Researcher: The target is an archaeal JAB domain-containing protein: MSGAKPPVEPVLHPAEVIEAALERGDVHCDEVRQSLAWLGLHDYWANFYVISEIVGMEVSLLIDADDRCYVDWGTQSRVGLNPPAGSRIPFKVWTHTHPSGNPYWSFTDQNTLAIASSARLIERALVLGNCELKQAVWSAEPADDPISSEGPLSQWTNEDLTEYPEQESPWGVEVSS

The starting design is a 65-residue minibinder: SMTMAEAKDYLLGVHKAVFDSYDDQDEKVALWRVMLKLGNNATAAELEAITPKKLRQLVREELAQ

Modelled complex:
């Protein structure tokens, strides 16, 4: 009801079903949302990012303590990253995309990480870009190489940009036709 | 008067105190939603005015929606 949002069942739909939905502009349909949830839950972040890039809009995936997945679409440059009513902390994954290509922590992102820090609201945060992602992992003690040496951002790792790993297709091995 | 950085640091202290006083996950999530709204929308003066009592009131309002 009012603050509550139902979680998205992670189900990977056939690629052609996803492509058809994107062509008709129906990013809110179950097929797209369920596929995004599945891709993120199984660490297929490159494929997750490509869907966002095709649409040209930011998309987020939040995974709570009980593995409930929440998917939201935003704009070209923004997406809401608010925990839904009924979700459970800590969030295991807090992810959004930058379809413009550059993964970085915006000022708003840093505010979220600062709020999350002392209360352990988020365990792992990701920003997805064109060929690479930016990750921050929460630590109970100040990180060795933190986002900031002082204050609440000292409990978040400042990891180098990570290229997406080479992965087999989530839809199975592509064979020549 | 506080700078924005000082006000945010102050508010994080208030957040921790209120967070630790809650046992219920719904209250903790509502608190987080309130904190995000404050961090995104409030001025330094508005943040400086947030007491633990006021923050709990905002959480109750958030839960009532």

How does it sit?

Modeller: Both the structures and the interface outcomes here are computed predictions, not measurements. Binder helix 2 lays W32 against a hydrophobic patch formed by the target's P83, I89, F91, L121 and I122, while its M35 meets target I115 and its L36 meets N82 and T112. From helix 1, F19 covers target I89, A119 and L121, and L12 rests on A114, I115 and P152. Binder K8 hydrogen-bonds to target N111, and binder K16, Q25 and R33 bond to the target's backbone.

Researcher: What does the first step, Q25N in helix 2, do?

Modeller: It scores level with the start, which stays the current lead. Q25 lies against target R88 and hydrogen-bonds to the I89 backbone. The shorter amide keeps both contacts and adds a bond to the S87 backbone, without apparent benefit.

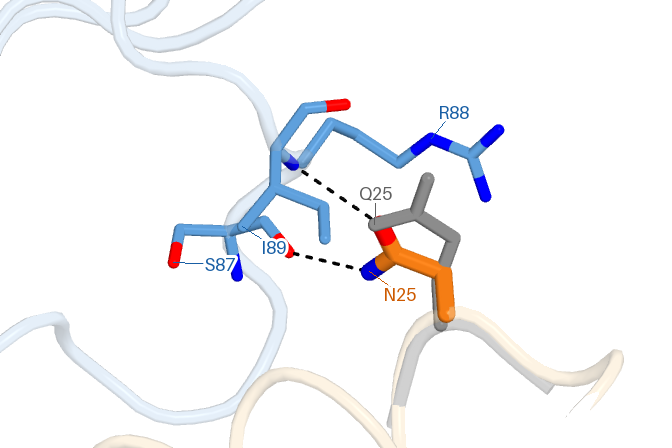
Q25N beside target S87, R88 and I89, with the old side chain gray, the new one orange and target residues blue. The close-ups each come from a single predicted structure, whose polar contacts are dashed; some don't hold up in repeat predictions, and the text doesn't count them.

Researcher: And R33I, further along that helix?

Modeller: The replacement is predicted to be harmless but no better, so it is not kept. Isoleucine still touches target P83 but cannot make arginine's hydrogen bond to its backbone, suggesting that bond is dispensable. Elsewhere, binder H15 gains contact with target I115.

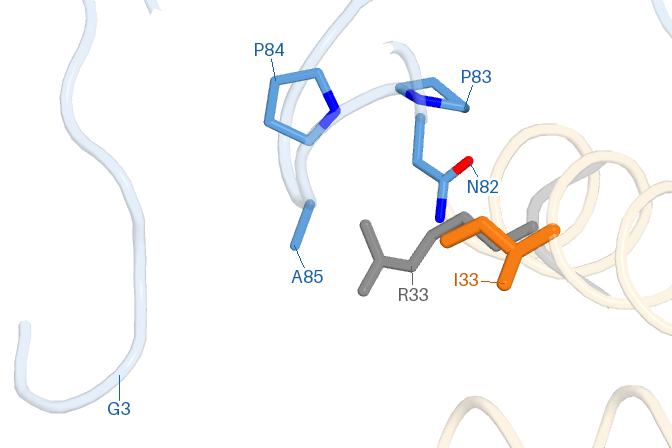
R33I with target N82, P83, P84 and A85.

Researcher: How does F19L in helix 1 fare?

Modeller: It is expected to reduce affinity sharply, so F19 stays. The ring spans target I89, A119 and L121, whereas leucine reaches only A119. Hydrophobicity alone seems insufficient without the ring's breadth.

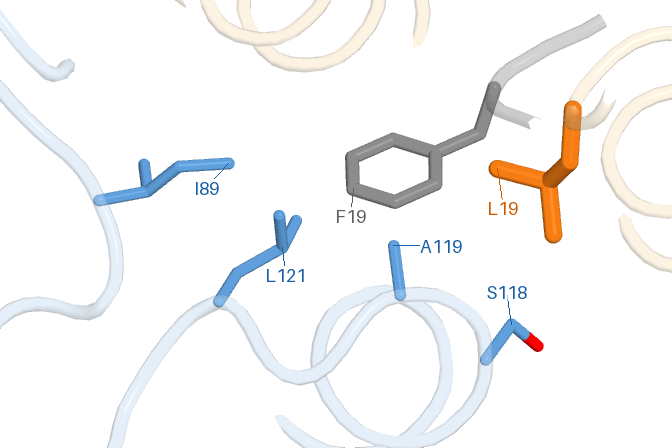
F19L with target I89, A119 and L121.

Researcher: What about W32I in helix 2?

Modeller: It scores far below the current lead and is dropped. Of tryptophan's hydrophobic patch, isoleucine retains only target L121, which binder F19 now loses. Binder R33 and L36 find new contacts along the target's L81 to P83 loop, but these apparently cannot compensate for a side chain too small for the site.

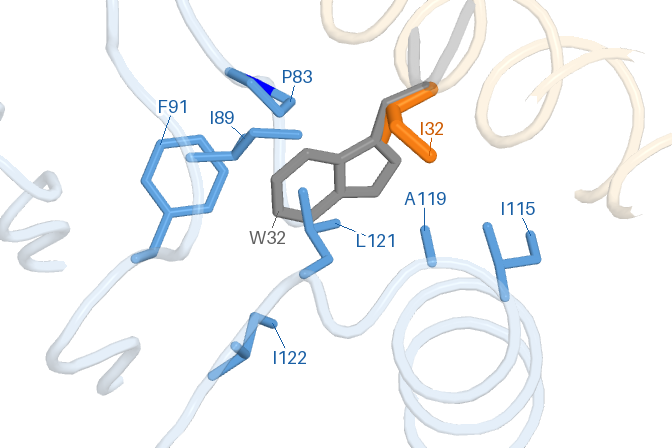
W32I among target P83, I89, F91, L121 and I122.

Researcher: And W32F?

Modeller: This is expected to enhance affinity, and it becomes the current lead. Phenylalanine keeps target P83, F91, L121 and I122, trading I89 for I115. Binder L36 shifts from target N82 to L81 and P83, and binder H15 gains a hydrogen bond to target S118. The compact, nonpolar ring probably lets its neighbours settle better.

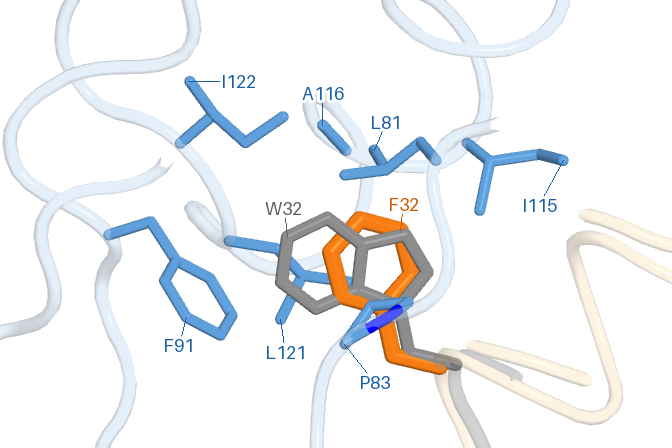
W32F among target P83, F91, I115, L121 and I122.

Researcher: What does G39A do, later in helix 2?

Modeller: It is predicted to be neutral, and glycine stays. G39 only grazes target N111 and I115. Alanine rests against N111 and bonds to it through its own backbone, while binder N40 also bonds to N111. Binder L36 gains target I115 and binder L12 loses A114, with no net advantage.

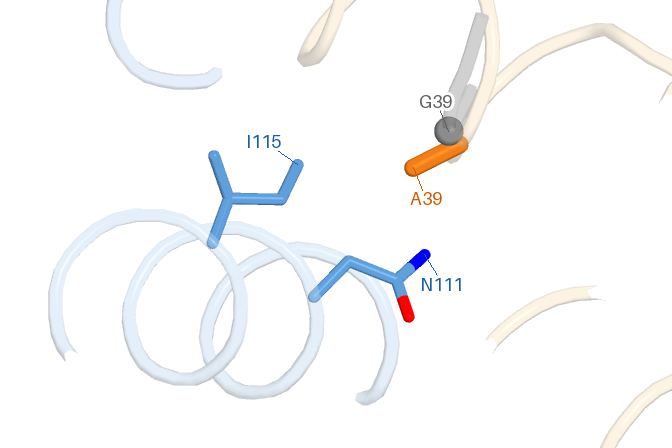
G39A with target N111 and I115.

Researcher: How about F32Y?

Modeller: It is predicted to be very harmful, so F32 remains. Tyrosine holds target L121 but loses P83, F91, I115 and I122, and binder F19 loses L121. The added hydroxyl probably fits poorly among nonpolar groups, where burying it is costly. New bonds from binder G39 and N40 to target N111 do not rescue it.

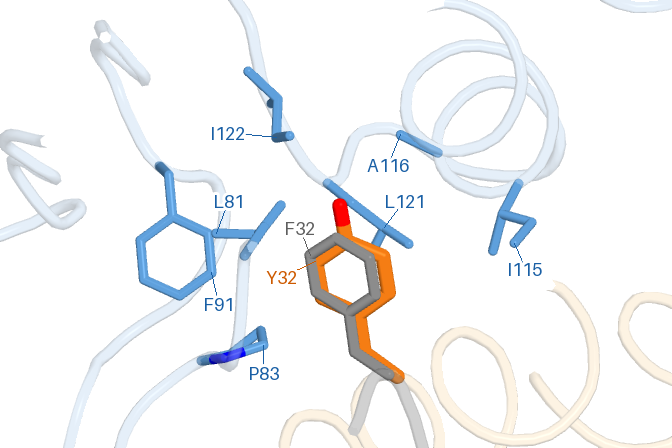
F32Y among target P83, F91, I115, L121 and I122.

Researcher: What happens with H15F in helix 1?

Modeller: It scores about even with the current lead and is set aside. Histidine touches target I115 and hydrogen-bonds to S118. Phenylalanine gives up the bond but lies across I115, S118 and A119, so wider packing may offset the loss.

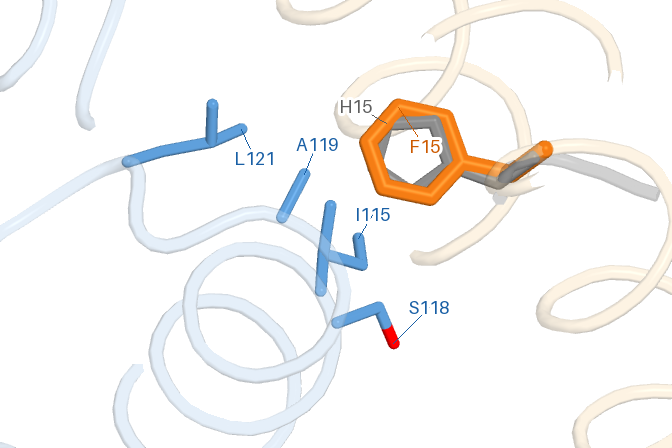
H15F with target I115, S118 and A119.

Researcher: And H15V?

Modeller: That is expected to reduce affinity greatly, and H15 is retained. Valine touches target S118 without a hydrogen bond and misses I115. Among other shifts, binder L36 loses target T112. Since histidine and phenylalanine both serve, I infer that short, branched valine lacks the reach, and it may also suit the helix less.

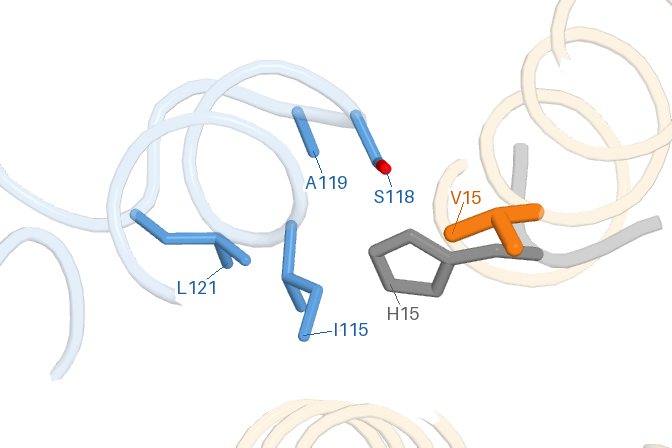
H15V with target I115, S118 and A119.

Researcher: Where does F32H land?

Modeller: Far below the current lead, so it is discarded. Histidine keeps only target L121 from phenylalanine's patch, while binder F19 loses L121 and binder M35 loses target I115. Being aromatic seems insufficient here when the ring is small and polar.

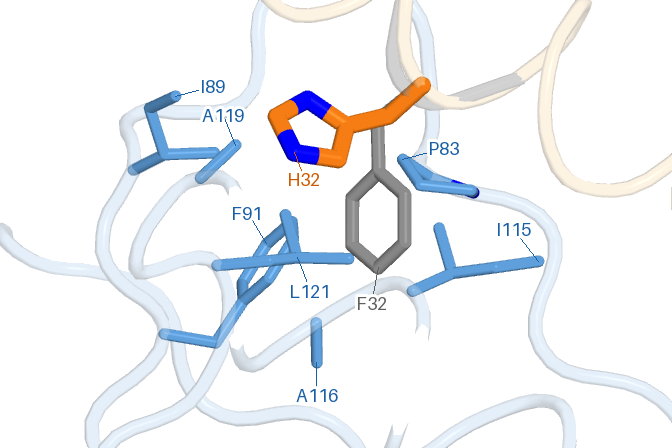
F32H among target P83, F91, I115 and L121.

Researcher: What about K16L in helix 1?

Modeller: It is predicted to be harmless, with no gain, and is not adopted. In the current lead, K16 merely brushes target S118, and leucine does likewise. A hydrophobic side chain seems to find little to cover there.

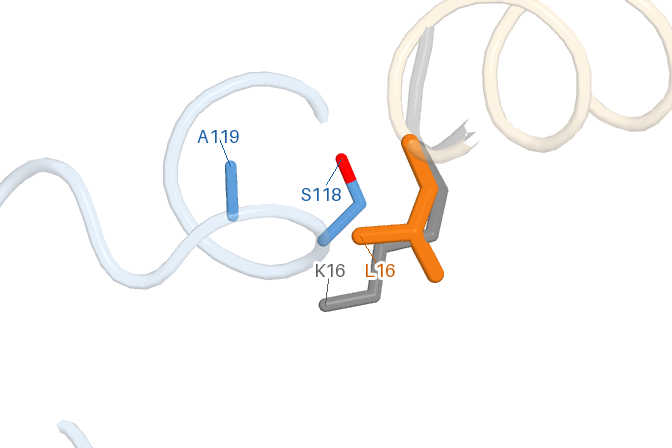
K16L near target S118 and A119.

Researcher: And K16Y?

Modeller: This one scores below the current lead, so lysine stays. Tyrosine also only skims target S118, and binder F32 gains contact with target A116. These contacts do not explain the decline.

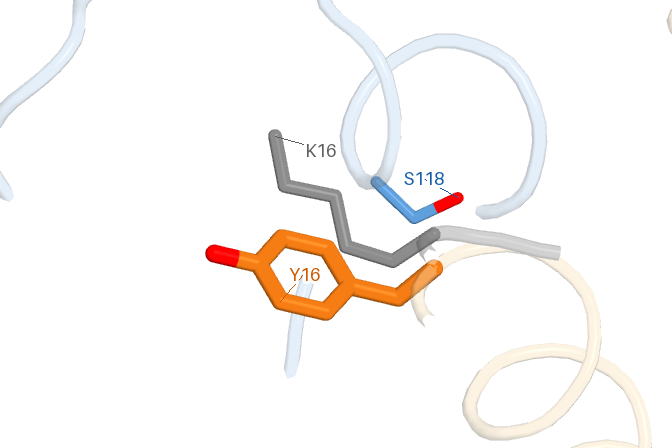
K16Y near target S118.

Researcher: What does K53E in helix 4 do?

Modeller: Predicted affinity is essentially unchanged, and K53 is kept. Neither side chain makes lasting contact with the target, which may be why reversing the charge matters little. Elsewhere, the backbone of binder G39 gains a bond to target N111.

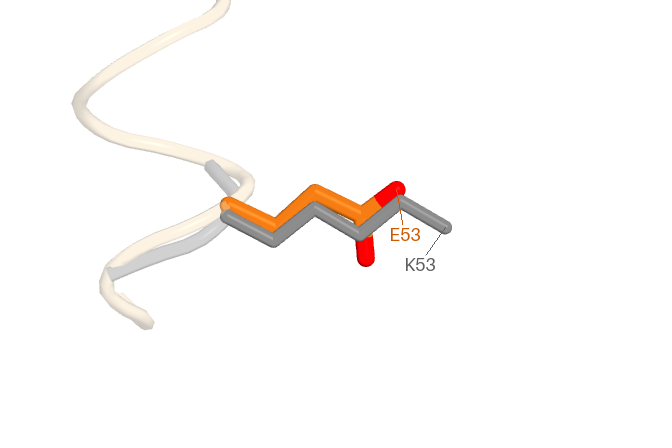
K53E, with no target residue close enough to be drawn.

Researcher: How does R33K compare?

Modeller: It scores on a par with the current lead, which stands. Lysine preserves the positive charge and the contact with target P83 but loses the hydrogen bond to its backbone. As with isoleucine, that loss appears to cost little.

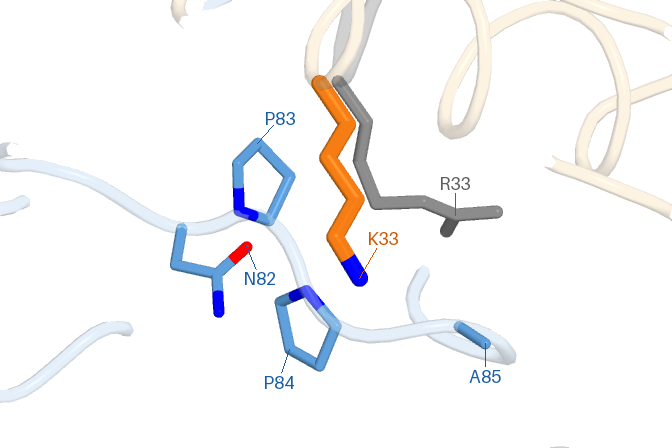
R33K with target N82, P83, P84 and A85.

Researcher: And G39M?

Modeller: The replacement is predicted to be helpful and joins W32F in the current lead. Where glycine hardly reaches, methionine lies against target N111 and I115, and its backbone bonds to N111. Binder N40 also bonds to N111 and binder L36 gains I115, though binder H15 loses its bond to target S118. Alanine brings similar gains without benefit, so methionine's own reach to nonpolar I115 is the likely difference.

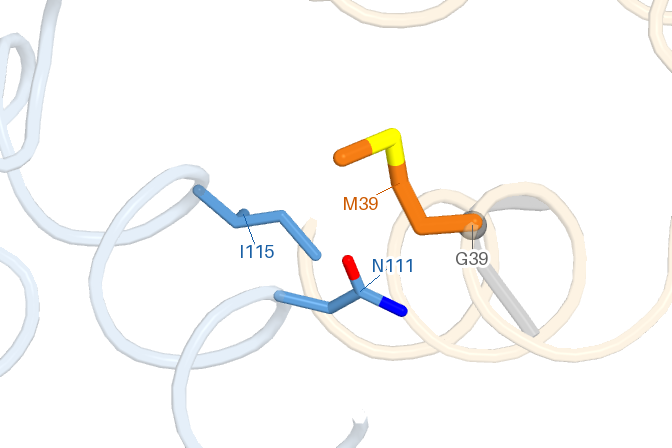
G39M with target N111 and I115.

Researcher: What about R33V?

Modeller: It is expected to leave affinity about the same, so R33 remains. Valine loses the bond to the target's P83 backbone but still leans on that proline, which appears to be enough.

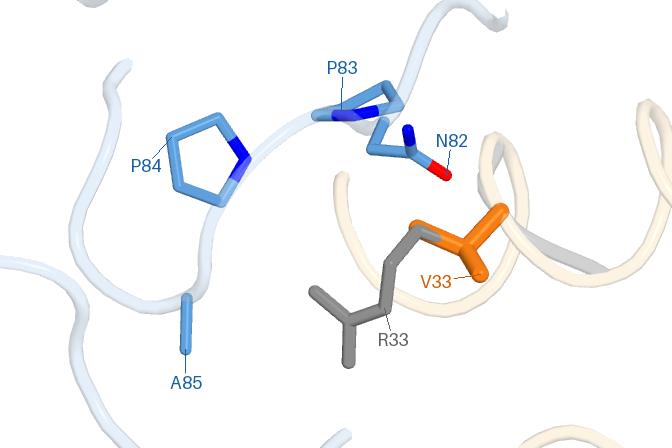
R33V with target N82, P83, P84 and A85.

Researcher: And H15F, now with M39 present?

Modeller: This step is again predicted to be neutral and is not carried forward. H15 now touches only target I115. Phenylalanine keeps that contact and adds A119, apparently too little extra surface to matter.

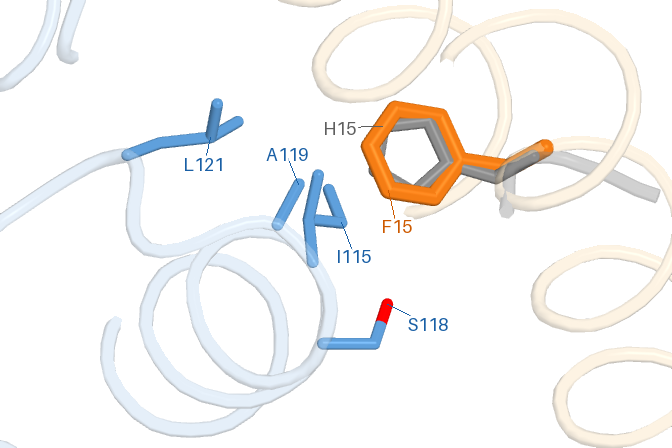
H15F beside target I115, S118, A119 and L121.

Researcher: Which design comes out best overall?

Modeller: W32F+G39M, which scores far above the start and has a confidently predicted interface: SMTMAEAKDYLLGVHKAVFDSYDDQDEKVALFRVMLKLMNNATAAELEAITPKKLRQLVREELAQ

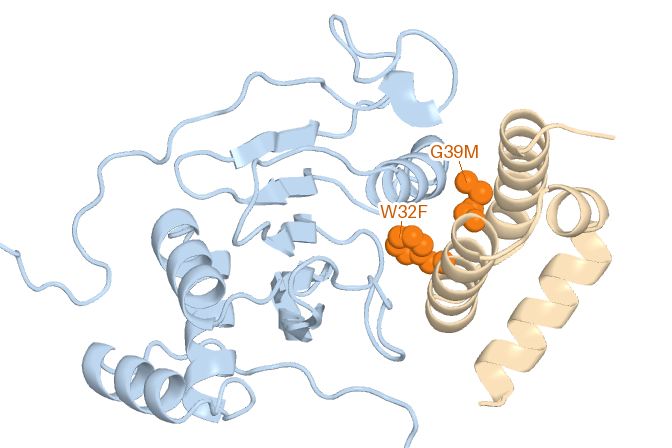
The whole final complex, with the target pale blue, the binder pale orange and the side chains of W32F+G39M as orange spheres.

Researcher: So what does this target want from a binder?

Modeller: The predictions favor nonpolar coverage of the target's P83, F91, I115, L121 and I122. At binder position 32, phenylalanine does this best, ahead of tryptophan. Position 19 favors a broad ring over target A119 and L121, and position 15 a ring that reaches I115, either histidine or phenylalanine. Position 39 favors methionine's long, flexible chain across target N111 and I115. Binder L12, M35 and L36 add packing, and K8 and N40 bond to target N111, though none of these is varied.

Binder positions 25, 33 and 53 tolerate the replacements tried, and extra hydrogen bonds at the edge bring no predicted gain by themselves. The predictions argue against isoleucine, tyrosine or histidine at 32, leucine at 19, valine at 15 and, less strongly, tyrosine at 16.